# Editing a minibinder against a BolA family regulator

The target is a BolA family transcriptional regulator from Acetobacteraceae: MAENERARRIEAILKEALAPEVVEIHDDSARHAHHAGTRELGGGGETHFNIMVISRRFNGMSRIARHRLVHDLLAQEFSSGLHALSLVLNDKV

The starting binder has 70 residues: DISIYYDEENGIVYIRDEDGNIFKASASESIAEYLIKRKNKLKLVPSDDGKFLYVLDEENDKGFILKKVQ

Predicted structure:
Amino acid sequence: MAENERARRIEAILKEALAPEVVEIHDDSARHAHHAGTRELGGGGETHFNIMVISRRFNGMSRIARHRLVHDLLAQEFSSGLHALSLVLNDKV
Amino acid sequence: DISIYYDEENGIVYIRDEDGNIFKASASESIAEYLIKRKNKLKLVPSDDGKFLYVLDEENDKGFILKKVQ
């Protein structure tokens, strides 16, 4: 089954590029009483993720630069249906 | 001033920047409430091509990426 396949791809990309001490990825595509699928978004899930990454490779990078880096790393996911990211990007615990 | 609006029925948060550009993302109610509560502390930075918005809460080391509305 291809369940959470995007989450696995994102995790693999971040681990390879950032060698993180911590990576946590949660699919936050569910909405309370409402479902975006009724507006032809299809698929539903895996369009918004809450991601935490702790990596020493962020050391010396501005907060903007960290976000641009992660956005660029996940460019293919944004082209294939990833709708939004919520990010916590730290260089130490 | 920026504006933040939450479409509870569809689970979509909208942010209008100071230039009038509108960006959206799917969001839970708790994420939307957070953004609205923190509105005056957020730093908004468009991506180089202007198609995305980076929204940063530097005090809490938290950020979001939203997509421009067509």

The site combines a helical face of the target with a neighbouring strand. Binder Val45, Phe52, Tyr54 and Leu56 cover the helical face, which includes target Arg63, Ile64, His67, His71 and Phe78. Binder Gly63 and Ile65, on the sixth strand, pair through their backbones with target Leu87 and Leu85.

Every structure and outcome here is computed, not measured. Each trial makes one edit to the best binder so far, called the parent sequence.

## Methionine in place of Ile31

Does methionine at this position in the binder's helix help or hurt?

Result: It is predicted to help. Isoleucine only grazes target Asp28, His48, Asn50 and Ser86, whereas methionine packs against His48. Its longer, flexible side chain probably reaches the ring more easily. Met31 joins the parent sequence.

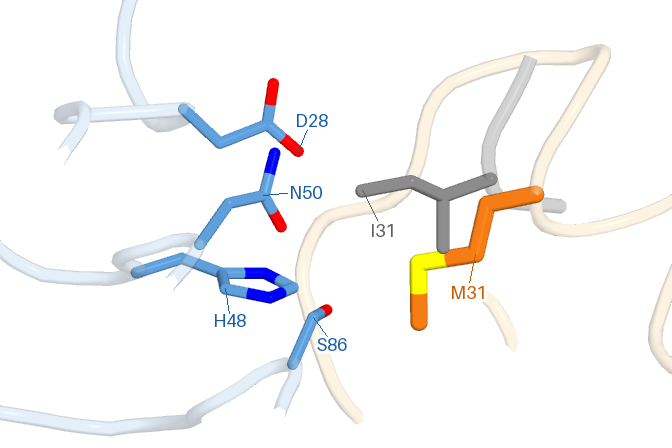
Methionine in place of Ile31 near target Asp28, His48, Asn50 and Ser86, with the old side chain gray, the new one orange and target residues blue. Throughout, dashed lines are the polar contacts of just the one model drawn; a bond that most other predictions lack is treated as absent in the text.

## Glycine in place of Ala27

Does glycine in this binder loop weaken binding?

Result: Yes, in the prediction it does. Alanine makes no lasting target contact, and glycine merely brushes target His48. Binder Tyr54 gains packing on target Ile64, but a floppier loop may outweigh that. Ala27 stays.

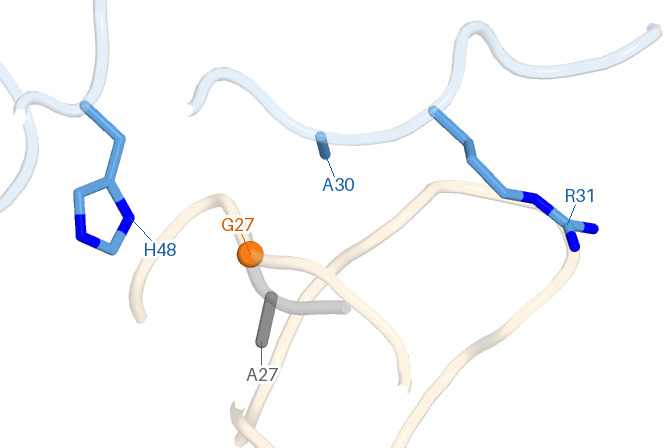
Glycine in place of Ala27, with target Ala30, Arg31 and His48.

## Tryptophan in place of Asn10

Which direction does binding move with tryptophan at this loop position?

Result: Downward, as modelled. Asparagine skims target His35 and Thr38, while tryptophan rests against target Ala36, Gly37 and Glu40. Binder Ile65 loses its packing on target Leu85, so the peripheral gain may come at the centre's expense. Asn10 stays.

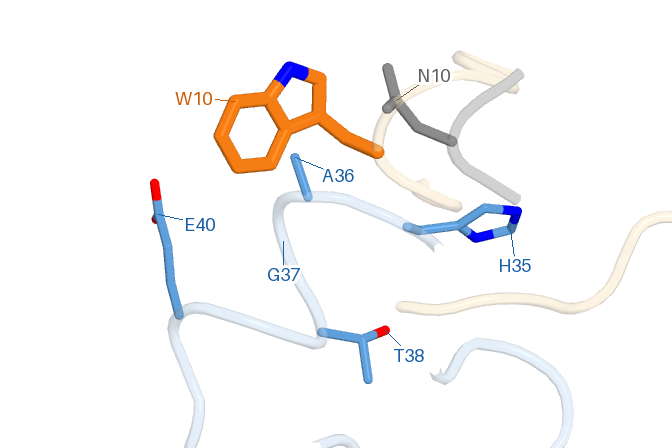
Tryptophan in place of Asn10, with target His35, Ala36, Gly37, Thr38 and Glu40.

## Tyrosine in place of Lys24

How would you characterise the effect of tyrosine here, on the binder's third strand?

Result: Unfavourable: predicted binding suffers. Lysine hardly reaches target Leu41. Tyrosine packs on Leu41 and target His83, with a backbone hydrogen bond to the latter, and binder Lys67 also settles against His83. These added contacts do not explain the decline. Lys24 stays.

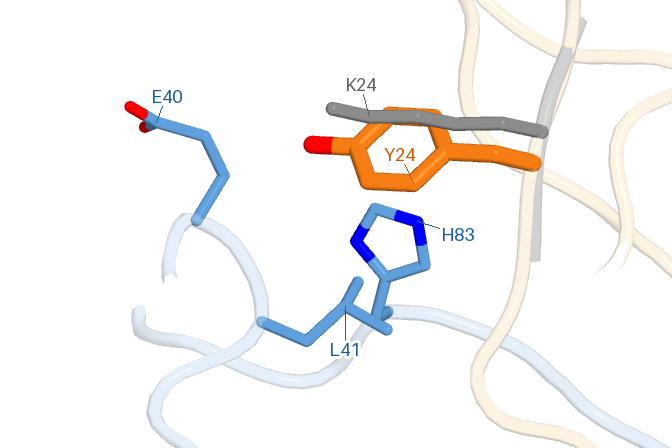
Tyrosine in place of Lys24, with target Glu40, Leu41 and His83.

## Glutamine in place of Glu58

Does glutamine in this binder loop improve recognition of the target?

Result: Yes, computed recognition improves. Glutamate lies against target Arg63, which the neutral glutamine scarcely meets. Binder Asp61 loses its salt bridge to that arginine, but binder Asp57 and Asn60 gain backbone hydrogen bonds to it. Binder Ser26 also bonds to target Thr47. The arginine seems to suit this backbone arrangement better. Gln58 is carried forward.

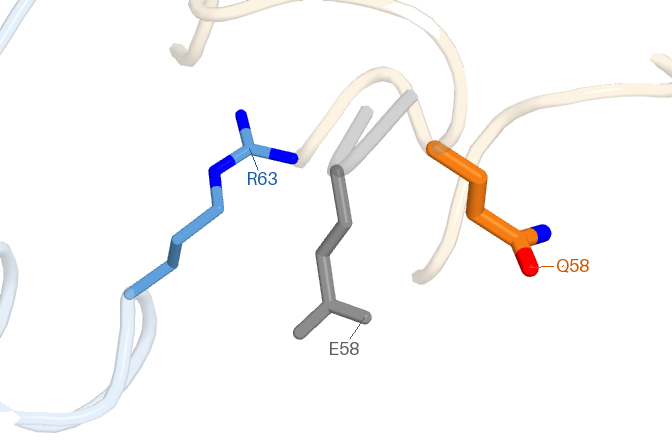
Glutamine in place of Glu58, with target Arg63.

## Isoleucine in place of Val13

Does isoleucine here, on the binder's second strand, help or hurt?

Result: It hurts badly in the prediction. Valine has no persistent target contact, yet with isoleucine the binder cannot be placed reliably. The extra bulk may disturb the binder's own fold. Val13 stays.

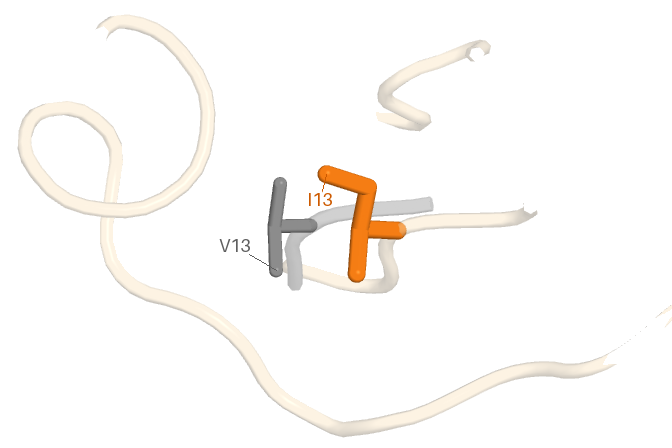
Isoleucine in place of Val13, with no target residue near enough to draw.

## Isoleucine in place of Gln58

Does isoleucine at this loop position weaken binding?

Result: Yes, predicted binding weakens greatly. Isoleucine presses against target Arg63, as glutamate did. The salt bridge from binder Asp61 returns, and the hydrogen bonds that arrived with glutamine vanish, though binder Ser28 gains a backbone bond to target His32. Leaning on the arginine from here may prevent the loop's backbone from engaging it. Gln58 stays.

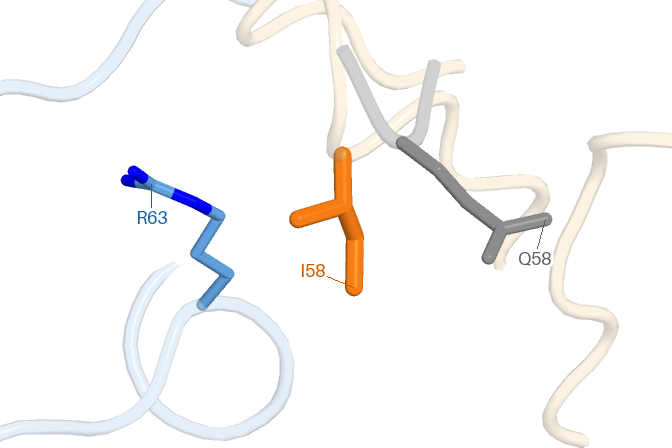
Isoleucine in place of Gln58, with target Arg63.

## Isoleucine in place of Lys62

Which direction does binding move with isoleucine just before the binder's sixth strand?

Result: Sharply downward, by prediction. Lys62 makes a backbone hydrogen bond to target Arg63, and the variant yields no trustworthy complex. Isoleucine branches close to the backbone and may fit this loop's shape poorly. Lys62 stays.

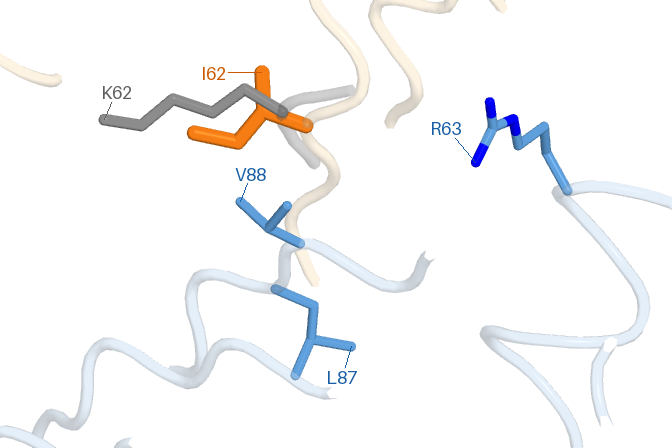
Isoleucine in place of Lys62, with target Arg63, Leu87 and Val88.

## Leucine in place of Phe64

How would you characterise the effect of leucine here, on the binder's sixth strand?

Result: Very unfavourable: expected binding suffers heavily. Phenylalanine packs on target Ser86, between the binder residues that pair with the target's strand. With leucine, the binder's position becomes uncertain, suggesting that the broad ring supports this pairing. Phe64 stays.

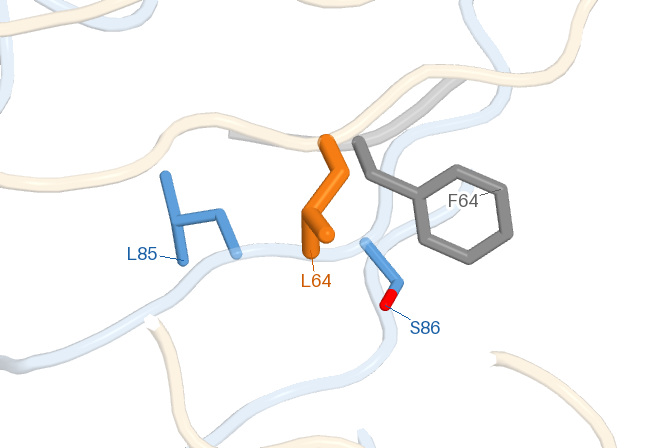
Leucine in place of Phe64, with target Leu85 and Ser86.

## Lysine in place of Asn60

Does lysine at this loop position improve recognition of the target?

Result: Yes, modelled recognition improves greatly. Both residues make a backbone hydrogen bond to target Arg63, so the changes lie elsewhere. Binder Ser28 and Ser30 gain hydrogen bonds to target Asp28, and Ser28 packs on target His48. Binder Ser26 lets go of target Thr47 and His48, and binder Asp61 stops packing on target Asn90. The binder appears to reseat itself, though the contacts do not show how lysine causes this. Lys60 is carried forward.

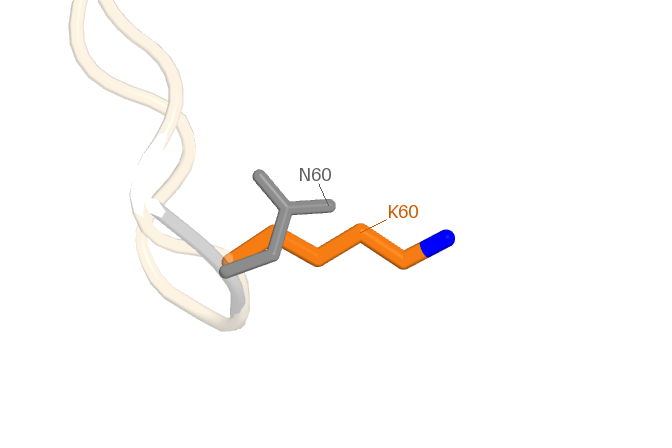
Lysine in place of Asn60, with no target residue near enough to draw.

## Aspartate in place of Glu9

Does aspartate in this binder loop help or hurt?

Result: Neither; predicted binding is about the same. Glutamate only brushes target His35, and the shorter aspartate keeps the charge but holds no regular contact. So faint a touch probably contributes little. Glu9 stays.

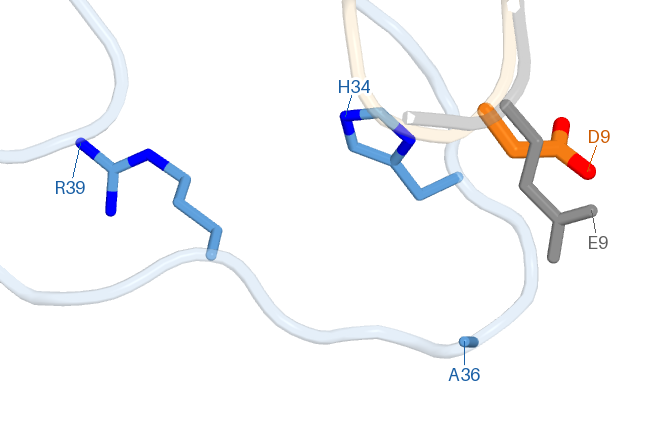
Aspartate in place of Glu9, with target His34, Ala36 and Arg39.

## Tyrosine in place of Leu56

Does tyrosine here, on the binder's fifth strand, weaken binding?

Result: Yes, severely, as computed. Leucine nestles against target Arg63, Ile64 and His67, while tyrosine gives no dependable placement on the target. Its large, rigid ring probably does not fit this space. Leu56 stays.

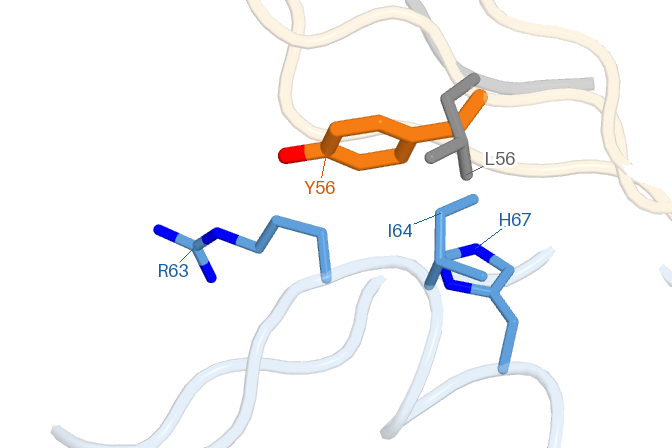
Tyrosine in place of Leu56, with target Arg63, Ile64 and His67.

## Valine in place of Ile65

Which direction does binding move with valine at this sixth-strand position?

Result: Steeply downward in the model. Isoleucine packs on target His67, His71, Phe78 and Leu87. Valine keeps the backbone pairing with target Leu85 and packs on that residue, but loses His67 and Leu87. Binder Ser28 and Ser30 also release target Asp28. Being one carbon smaller, valine likely underfills the pocket. Ile65 stays.

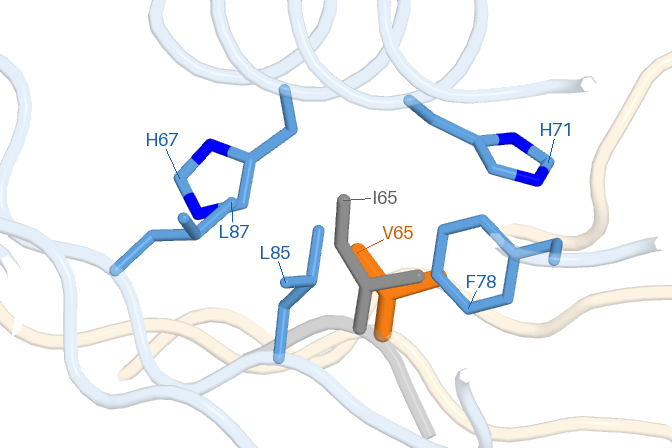
Valine in place of Ile65, with target His67, His71, Phe78, Leu85 and Leu87.

## Methionine in place of Phe52

How would you characterise the effect of methionine here, on the binder's fifth strand?

Result: Neutral: predicted binding is essentially unaltered. Methionine covers target His71 and Phe78 as phenylalanine does, and binder Ile65 adds packing on target Val70. A sizeable nonpolar side chain seems sufficient, even without a ring. Phe52 stays.

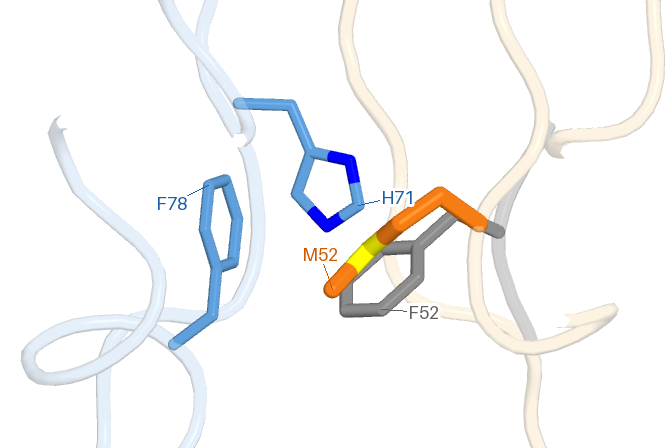
Methionine in place of Phe52, with target His71 and Phe78.

## Asparagine in place of Leu56

Does asparagine at this fifth-strand position improve recognition of the target?

Result: No, computed recognition worsens greatly. Asparagine still packs on target Ile64 and hydrogen-bonds to target His67, but loses leucine's packing on His67 and target Arg63. Binder Asp61 regains its salt bridge, while binder Ser28 and Ser30 release target Asp28. Taken with the tyrosine trial, this suggests that both size and nonpolar character matter here. Leu56 stays.

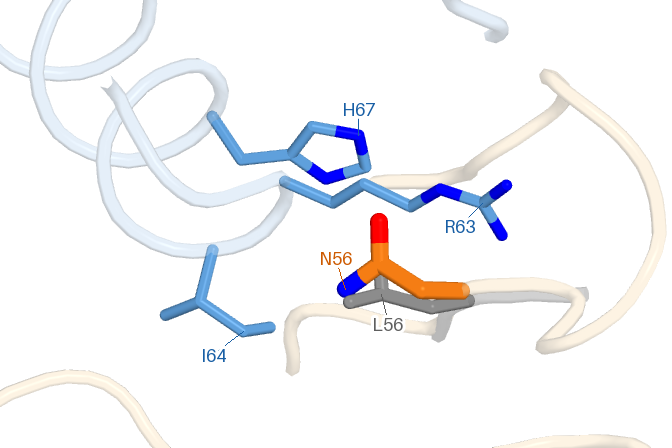
Asparagine in place of Leu56, with target Arg63, Ile64 and His67.

## Arginine in place of Phe52

Does arginine at this fifth-strand position help or hurt?

Result: It is predicted to hurt a great deal. Phenylalanine lies against target His71 and Phe78, whereas arginine leaves no convincing bound arrangement. Since methionine is tolerated, the likely problem is burying a charge, rather than losing the ring. Phe52 stays.

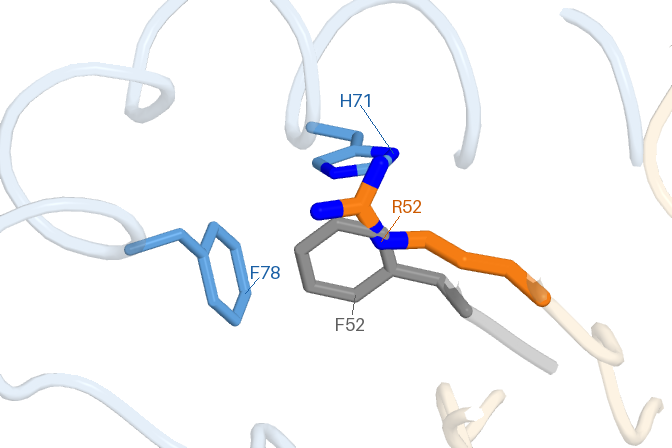
Arginine in place of Phe52, laid onto the parent's pose, with target His71 and Phe78.

## What this target wants from a binder

The best design carries Met31, Gln58 and Lys60. Its interface is modelled with confidence, and it is predicted to bind far better than the starting binder.

Its sequence is: DISIYYDEENGIVYIRDEDGNIFKASASESMAEYLIKRKNKLKLVPSDDGKFLYVLDQEKDKGFILKKVQ

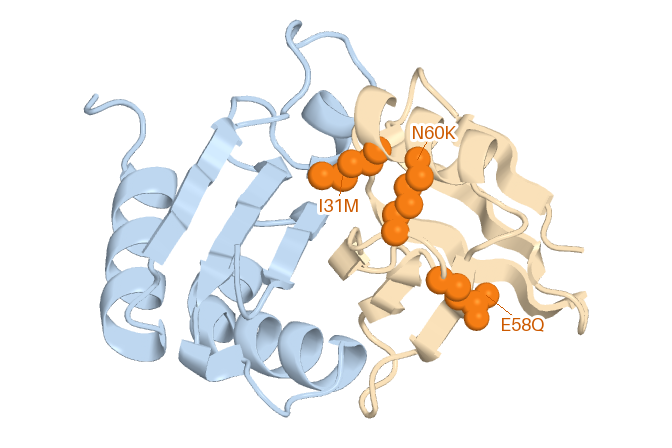
The final complex, with the target pale blue, the binder pale orange and the side chains that differ from the start as orange spheres.

The predictions favor well-fitted nonpolar side chains against the target's helical face: leucine at binder position 56, isoleucine at 65, and phenylalanine or methionine at 52. Binder Val45 and Tyr54 complete this surface but were not varied. Beside it, the binder's sixth strand pairs with target Leu85 and Leu87, with phenylalanine preferred to leucine at binder position 64.

At the edges, the models favor binder Gln58, Lys60 and Lys62, in a loop that holds target Arg63 through backbone hydrogen bonds. They also favor binder Met31 against target His48, with binder Ser28 and Ser30 bonded to target Asp28.

The predictions argue against charge at binder position 52, a large ring or small polar group at 56, a smaller side chain at 65, and isoleucine at 13, 58 or 62. Glycine at 27 also fares worse, as do the aromatics tried at 10 and 24, despite their added contacts.